Target, the RlpA-like double-psi beta-barrel domain protein of the wheat stem rust fungus, *Puccinia graminis* f. sp. *tritici*: MYGRFLVTCLLIMTSNAWCSAIRRHFSHRSRNYASGEARYYEVATGAQTACGGYHTSSQAICAAGASVFGQGHRCGKSLVIYYGSKHVVCILDDKCPSCAGDSLDLSPAVFKALAPLSQGVLQVHWQFV
Starting binder, a 72-residue minibinder: MKVLTLKIKYEGKEKELLVFKPEPDPKGEPPEPVFIARYKGTYTLLSPKEILEYLKKNYPKEYEEVLKFLKA

Structure prediction before any mutation:
């Protein structure tokens, strides 16, 4: 809440990370953002997704690695994904076995909302909605 | 992020419109809302301009509800 306002009072710290110290002190209401790579994949394979769906490349879905996906408890949850000044929402619907850590595999429609497909891999941060 | 859900008929089908209000701290620019149509397990990203024009014309009460939600 007081993050921006505390900057003026707490900028006594001489660290070159004073902007990051300010952010730590801000401790904005928000939670930990996950960070990782975002790729895209062919969604319309005819195979059922790990959450039981059948989808097309134009749909707003995404896949996550095993730890993020869980045992299916997170199926249908929304993720907000940030890339630079851009953002998008996708619905978690699949498991990405090759995704390390917090990396995501996005439908082409979701990926294109952030950057051209030709970029291949984006460095993103994201959180559950 | 807050989510508003509405029921509308869109493209000939009765769908749920999910309206996502972005977090208030994106760097340097006002966050744009995200609109997703949900229909029988499918999810479609919608153009905010197009869906807002559609709501204004065809669902004026819901349009006002969306505007209030995005401004709250």
């Amino acid at each position: 809440m007081y993050g921006r306002f505390l900057v003026t009072c707490l900028l006594i710290m001489t660290s070159n990370a004073w902007c990051s110290a300010i952010r730590r002190h801000f401790s904005h209401r928000s939670r930990n953002y996950a960070s990782g790579e975002a790729r895209y994949y062919e969604v319309a394979t005819g195979a059922q997704t790990a959450c039981g769906g059948y989808h097309t490349s134009s749909q707003a879905i995404c896949a996550a690695g095993a730890s993020v996906f869980g045992q299916g408890h997170r199926c249908g949850k929304s993720l907000v994904i940030y890339y630079g000044s851009k953002h998008v929402v996708c619905i978690l619907d699949d498991k990405c076995p090759s995704c390390a850590g917090d990396s995501l595999d996005l439908s082409p429609a979701v990926f294109k909302a952030l950057a051209p497909l030709s970029q291949g891999v984006l460095q993103v941060h994201w959180q559950f909605v | 992020m807050k989510v508003l859900t509405l029921k509308i008929k869109y493209e000939g089908k009765e769908k749920e419109l999910l309206v996502f209000k972005p977090e208030p701290d994106p760097k340097g620019e006002p966050p744009e809302p995200v609109f997703i149509a949900r229909y029988k397990g499918t999810y479609t990203l919608l153009s905010p301009k197009e869906i807002l024009e559609y709501l204004k014309k065809n669902y004026p009460k819901e349009y006002e509800e969306v505007l209030k939600f995005l401004k709250a």

The site on the target is a mostly nonpolar strand surface, with V80, Y82, V88, V89 and I91 at its core and A60, Y33 and V129 on neighboring loops. Polar groups are scattered through it, chiefly Q59, H87, H125 and Q127. The starting binder covered it with two regions. Its strands placed V34 and I36 on the target's V89, Y43 on I91, and L45 on A60, V88 and V110. Its loops and an adjoining strand brought M1, F20, P22 and E32 to the other side of the site. All structures and outcomes here were computed with a structure prediction model, and no experiment has tested them. Each round was compared with the current lead, which changed only when a variant beat it.

The first round carried one mutation, E29→T, in a binder loop. E29 made only a glancing contact with the target's S85. The model expected no real change in binding, and the starting design stayed the current lead. T29 had no steady contact with the target. A side chain this peripheral probably had little to lose.

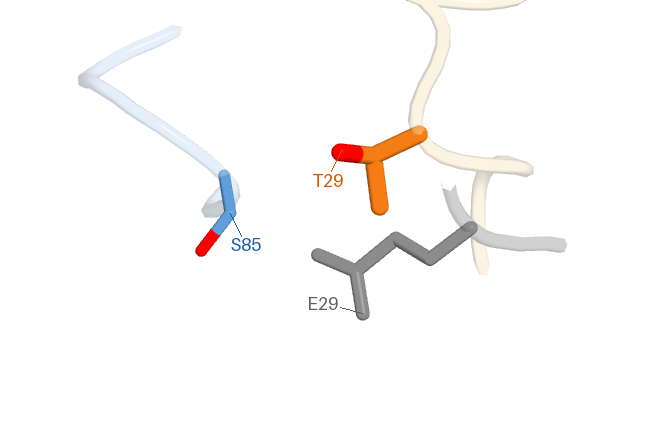
Close-up of E29→T, with the old side chain in gray, the new one in orange and the target's S85 in blue. These views use one predicted model apiece and draw its polar contacts as dashes; only those that persist from model to model count as bonds in the text.

Next came E23→P, in the loop that runs past the target's Y82. E23 only grazed the target's R29 and Y82. Predicted binding was about level with the current lead, so the mutation was not kept. P23 did pack against the target's V80 and Y82, and its backbone hydrogen-bonded to Y82. Why these added contacts brought no predicted gain is not clear from the pose.

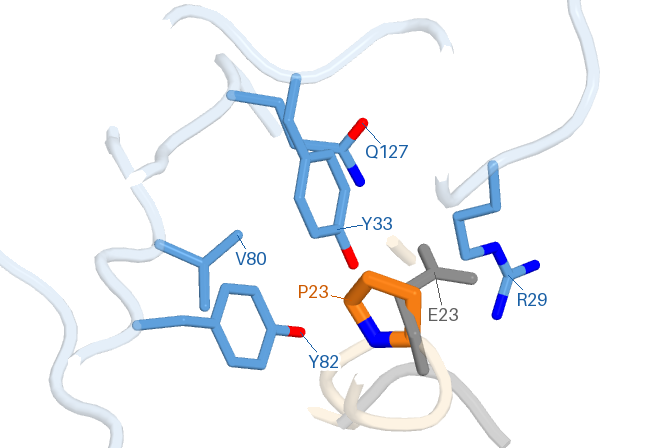
Close-up of E23→P beside the target's R29, Y33, V80, Y82 and Q127.

The third round tested Y43→L on a central binder strand. Y43 packed on the target's I91, while its backbone paired with that of A60. In silico the variant badly underperformed the current lead and was dropped. The model could no longer place the binder with confidence, so there are no new contacts to read. Leucine lacks tyrosine's aromatic ring, and losing that broad surface against I91 probably hurt.

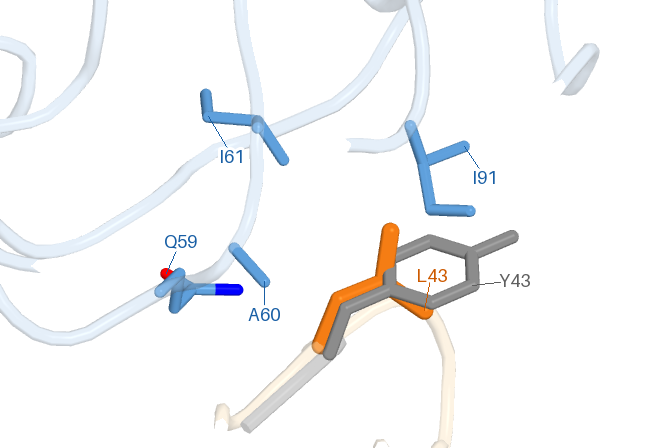
Close-up of Y43→L near the target's Q59, A60, I61 and I91.

Three mutations then came together: K2→E, I36→M and T42→Q. K2 had no steady contact, I36 packed on the target's V89, and T42 packed on Q59. This variant was more likely to bind, by the model, and all three mutations were carried forward in a new current lead. M36 reached A60 and I91 as well as V89. Q42 still packed on Q59, and its side chain now hydrogen-bonded to Q59 and to the backbone of Y54. E2 touched nothing, and L45 lost V110 as the pose shifted. The longer side chains at 36 and 42 may explain the gain, but the round cannot divide the credit.

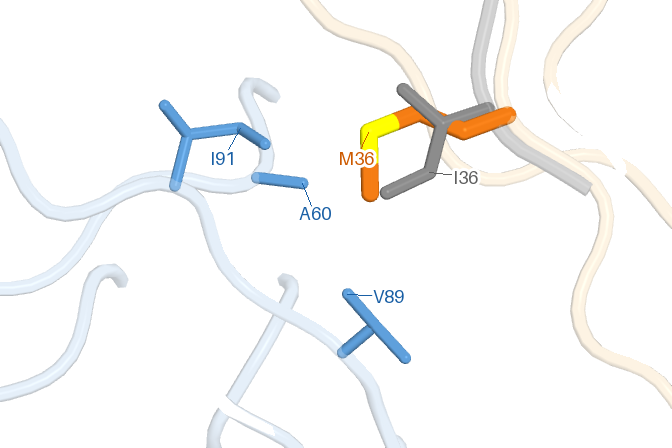
Close-up of I36→M against the target's A60, V89 and I91.

L45→A followed, on the same strand as Y43. In the current lead, L45 packed on the target's A60 and V88. The predicted loss was large, and L45 stayed. No confident placement remained. Alanine is probably too small to cover the nonpolar surface that leucine had filled.

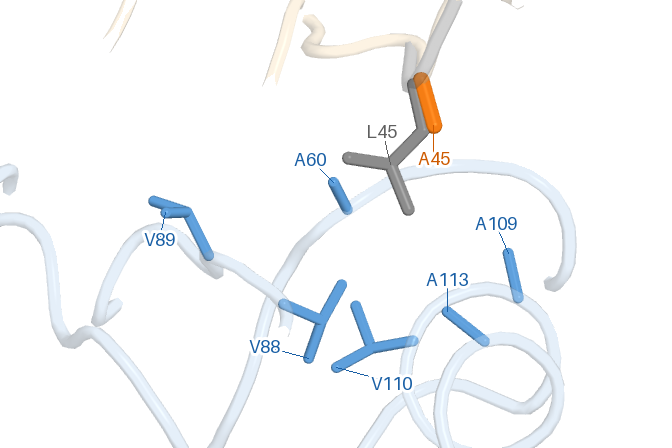
L45→A, with the variant laid onto the earlier design's pose, near the target's A60, V88, V89, A109, V110 and A113.

D25→N removed a negative charge from the loop near the target's Y82. D25 had no steady contact with the target. The variant was predicted to bind about as well as the current lead, which was retained. N25 also made no steady contact, which fits the flat result.

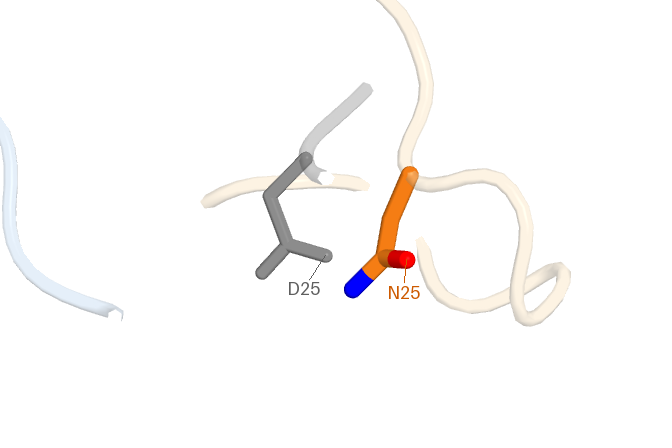
D25→N, with the old binder laid onto the new pose and no target residue close enough to be drawn.

The next round joined T5→I, K7→P and E23→P. T5 and K7, both on the first strand, had no steady contact, and E23 merely brushed the target's Y82. Taken together, they left predicted binding essentially unchanged, and none was kept. P23 packed on V80 and made a backbone hydrogen bond to Y82, while P24's backbone bonded to Y33. I5 and P7 only skimmed the target near A21. As before, extra contacts around position 23 did not translate into a predicted gain, and the pose does not show why.

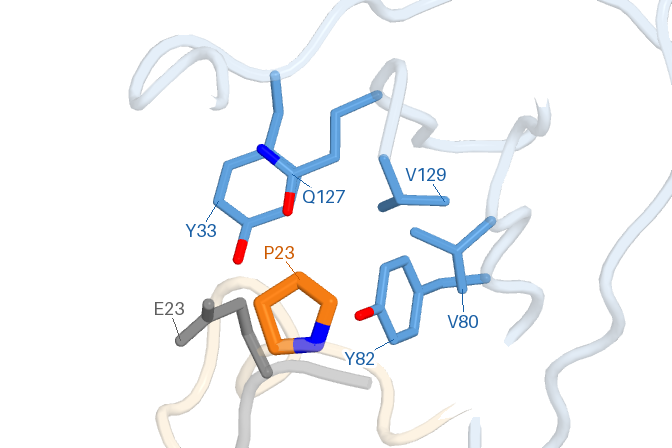
E23→P, with the old binder laid onto the new pose, near the target's Y33, V80, Y82, Q127 and V129.

Q42→F put an aromatic ring where the current lead had an amide. Q42 packed on the target's Q59 and hydrogen-bonded through its side chain to Q59 and to the backbone of Y54. The variant was expected to be a weaker binder, and Q42 remained. F42 kept the packing on Q59 but neither hydrogen bond. Phenylalanine's nonpolar side chain cannot replace them, which probably accounts for the loss.

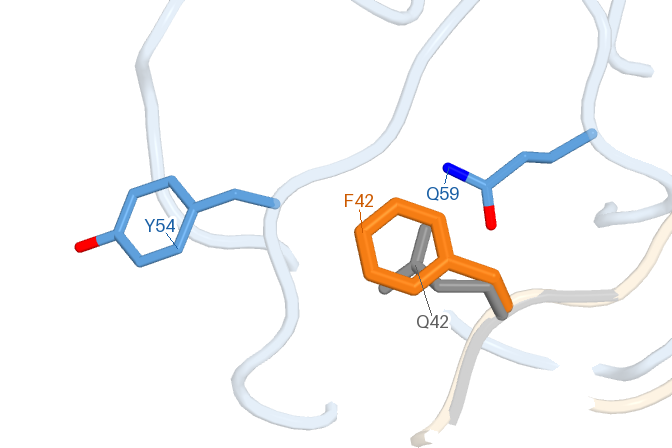
Q42→F, with the old binder laid onto the new pose, near the target's Y54 and Q59.

Another three-part round paired E23→Q with E32→D and G41→S. E23 touched Y82 lightly, E32's backbone hydrogen-bonded to the target's H87, and G41 lay at the edge of H55. The model gave a predicted loss, and the current lead was unchanged. D32 kept the backbone bond to H87, and Q23 and S41 made only slight contacts. The pose shifted, however, and the unmutated Q42 lost its hydrogen bonds to Q59 and Y54. That loss may have contributed, though the round does not show which mutation caused it.

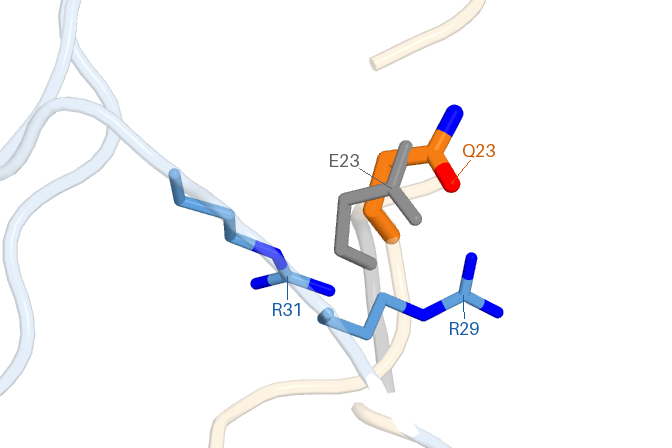
E23→Q, with the old binder laid onto the new pose, near the target's R29 and R31.

M1→F, E32→S and M36→W were then made together. M1 packed on the target's V80 and V129, E32 supplied its backbone bond to H87, and M36 packed on A60, V89 and I91. Predicted binding fell sharply, and none of the three was adopted. The model found no placement it trusted. Tryptophan's bulk at position 36 may have been hard to fit, but the three changes cannot be separated.

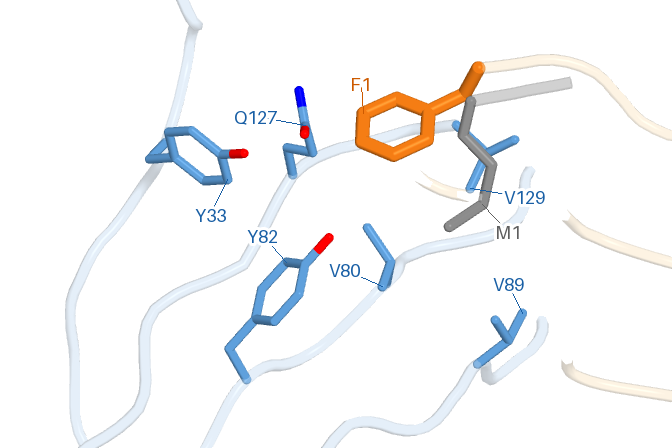
M1→F, with the variant laid onto the earlier design's pose, near the target's Y33, V80, Y82, V89, Q127 and V129.

The following round combined T5→I, D25→N and P31→V. T5 and D25 had no steady contact, and P31 packed on the target's H87. The combination outperformed the current lead in silico and replaced it, so I5, N25 and V31 were carried forward. V31 packed on Y82 as well as H87, and N25 now packed on Y82. Nearby, the backbones of E23 and P24 bonded to Y82 and Y33, and P26 packed on Y33. The fuller loop contact probably helped. D25→N alone had been neutral on the previous lead and I5 still touched nothing, but the gain cannot be assigned to V31 alone.

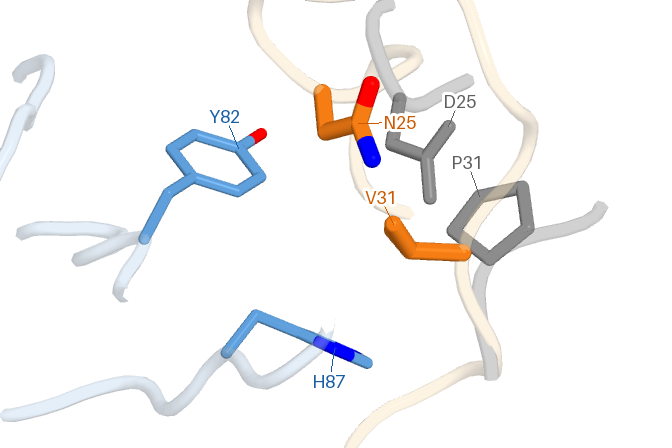
Close-up of P31→V and D25→N beside the target's Y82 and H87.

E23→P was tested on this new background, this time by itself. E23 now had a backbone hydrogen bond to the target's Y82. The variant was more likely to bind, by the model, and P23 joined the current lead. It packed on V80, Q127 and V129 and kept the backbone bond to Y82, while P24's backbone gained a bond to Y82. M1 gave up its contact with V80. A nonpolar side chain probably suits V80 and V129 better than a charged one. The same mutation had made no difference on the starting design, so its value seems to depend on the surrounding loop.

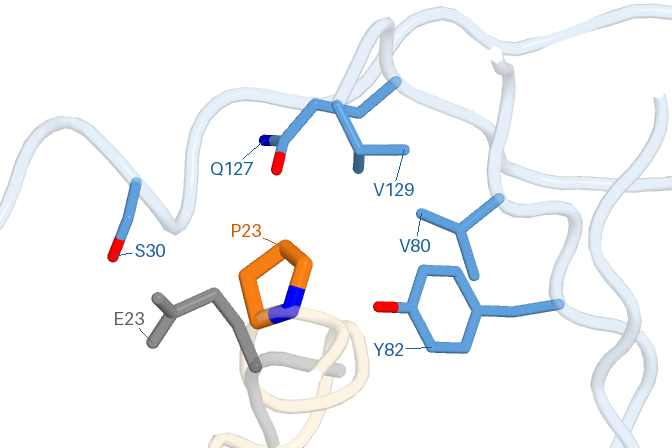
Close-up of E23→P near the target's S30, V80, Y82, Q127 and V129.

M1→L, P22→V and P23→V made up the next round. M1 packed on the target's V129, P22 on V80, and P23 on V80, Q127 and V129. The variant was expected to be a weaker binder, and the current lead kept its methionine and both prolines. L1 held V129, and V22 packed on V80 and Y82. V23 retained only the backbone bond to Y82. Losing the packing at position 23 is a plausible cause, although three changes were made and the pose shifted.

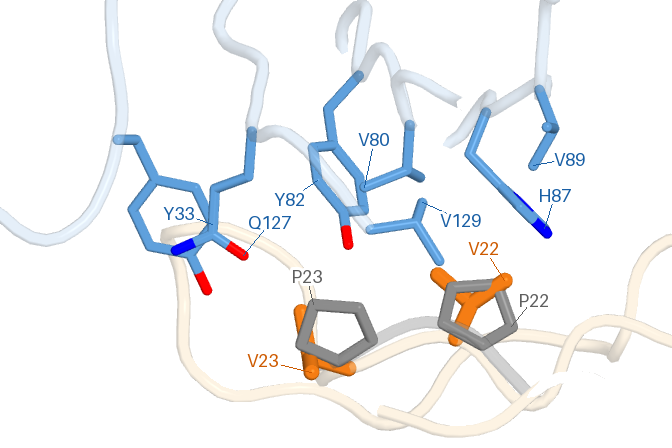
Close-up of P23→V and P22→V near the target's Y33, V80, Y82, H87, V89, Q127 and V129.

P22→N, V31→L and L45→V were grouped in the round after that. P22 packed on the target's V80, V31 on Y82 and H87, and L45 on A60 and V88. The result was a large predicted loss, and all three were rejected. No confident pose emerged from the model. Valine is smaller than leucine, so a poorer fill at position 45 may have mattered, as with L45→A, but this round does not isolate it.

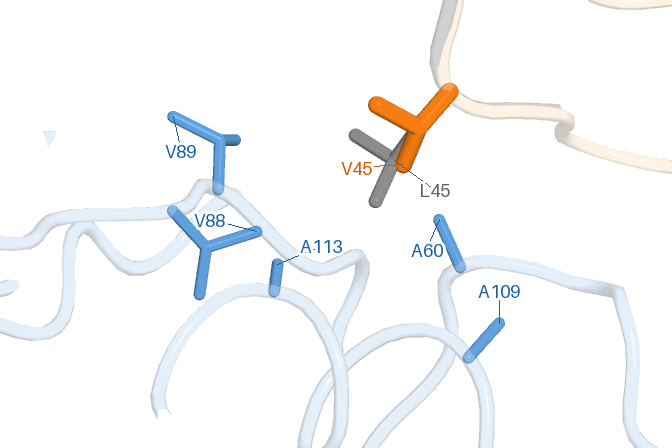
L45→V, with the variant laid onto the earlier design's pose, near the target's A60, V88, V89, A109 and A113.

P23→H changed position 23 alone. P23 packed on the target's V80, Q127 and V129 and made its backbone bond to Y82. The variant underperformed in silico, and P23 stayed. H23 kept the backbone bond but lost all the packing. P22 came away from V80 and P24 lost its bond to Y82, though M1 regained V80. Histidine's more polar ring is probably a poorer match for V80 and V129.

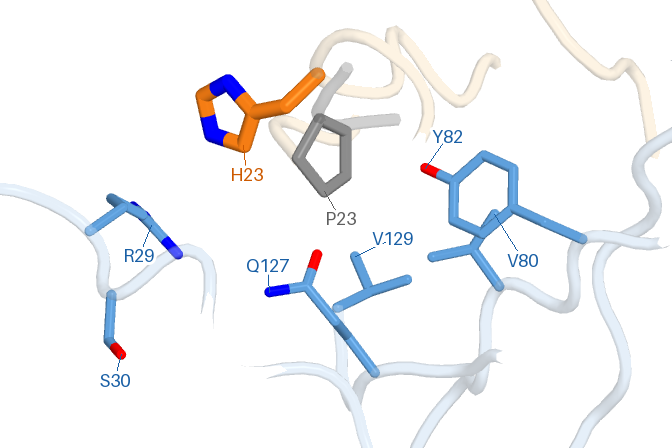
Close-up of P23→H near the target's R29, S30, V80, Y82, Q127 and V129.

M1→L was then examined on its own. M1 packed on the target's V129. Predicted binding was on a par with the current lead, which kept M1. L1 also packed on V129, even though the pose shifted. Both side chains are nonpolar and similar in size, which probably explains the tie. It also makes M1→L an unlikely sole cause of the loss seen when it was combined with P22→V and P23→V.

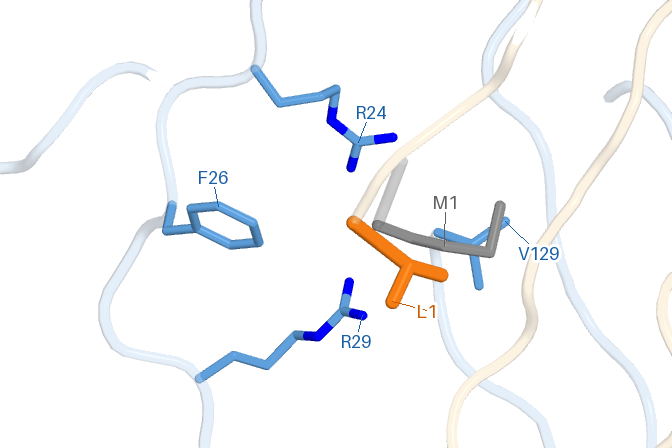
M1→L, with the old binder laid onto the new pose, near the target's R24, F26, R29 and V129.

P24→E, N25→Y and V31→P fell within one stretch of loop. P24's backbone bonded to the target's Y33 and Y82. N25 bonded to Y33 through its backbone and packed on Y82, and V31 packed on Y82 and H87. The model predicted a steep loss, and the current lead stood. Y25 packed on Y33, Y82 and H125 and added a hydrogen bond to H125. In exchange, P24's backbone lost Y82, P26 lost Y82 and H125, P23 lost V129, and P31 barely met H87. The bulkier Y25 may have displaced its neighbors, but the three mutations remain entangled.

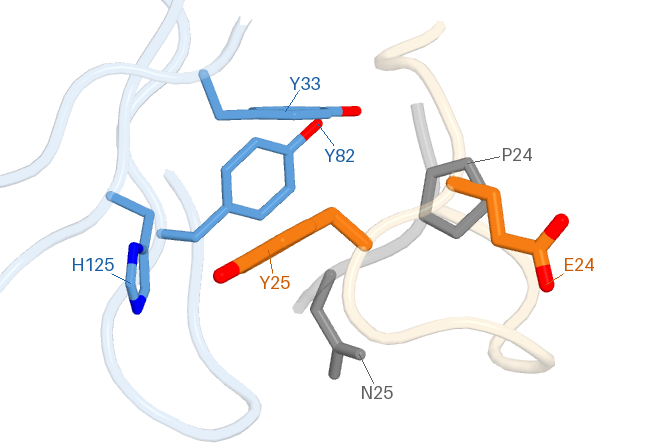
N25→Y and P24→E, with the old binder laid onto the new pose, near the target's Y33, Y82 and H125.

The best design overall was therefore the one that had gained E23→P. It differs from the start by K2→E, T5→I, E23→P, D25→N, P31→V, I36→M and T42→Q, and it was expected to be a far stronger binder than the starting design.

Final binder: MEVLILKIKYEGKEKELLVFKPPPNPKGEPVEPVFMARYKGQYTLLSPKEILEYLKKNYPKEYEEVLKFLKA

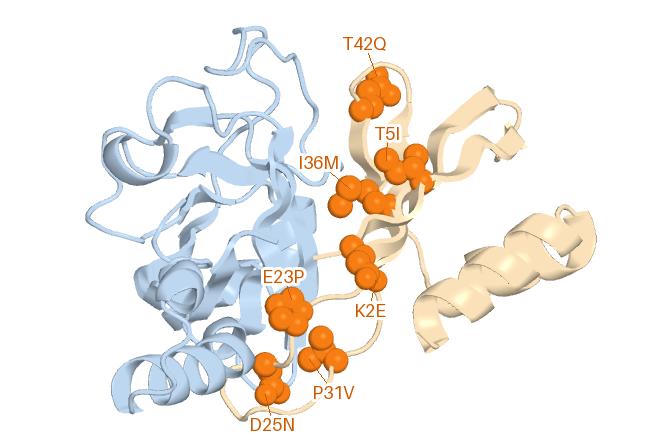
The whole final complex, with the target in pale blue, the binder in pale orange and the side chains that differ from the start as orange spheres.

For this target, the predictions favor a binder that covers the nonpolar strands and also holds the loop side of the site. On the strands, Y43 and L45 are the clearest requirements. Position 43 favors an aromatic residue over I91, since leucine there was predicted to be far worse. Position 45 favors leucine's full size against A60 and V88, since alanine alone brought a large predicted loss. Methionine at 36 suits A60, V89 and I91, though its benefit was never isolated, and the warning against tryptophan there comes from a combined round. Position 42 favors glutamine over phenylalanine beside Q59. Its side-chain hydrogen bonds were absent from the final pose, however, so they should not be counted on.

On the loop side, P23 is the best-supported choice once N25 and V31 are nearby. It packs on V80, Q127 and V129, and replacing it with histidine cost predicted binding. The backbones of P23, P24 and N25 also bond to Y82 or Y33, so mutations here can disturb contacts beyond their own side chains. V31 looks suited to Y82 and H87, and a bulky residue at 25 looks risky, but both lessons rest on grouped mutations. Position 1 accepts methionine or leucine against V129, while position 29 tolerated a change at the edge. Above all, the predictions advise against shrinking the central side chains or trading the packing at 23 for polarity, and against judging a loop mutation on one background alone.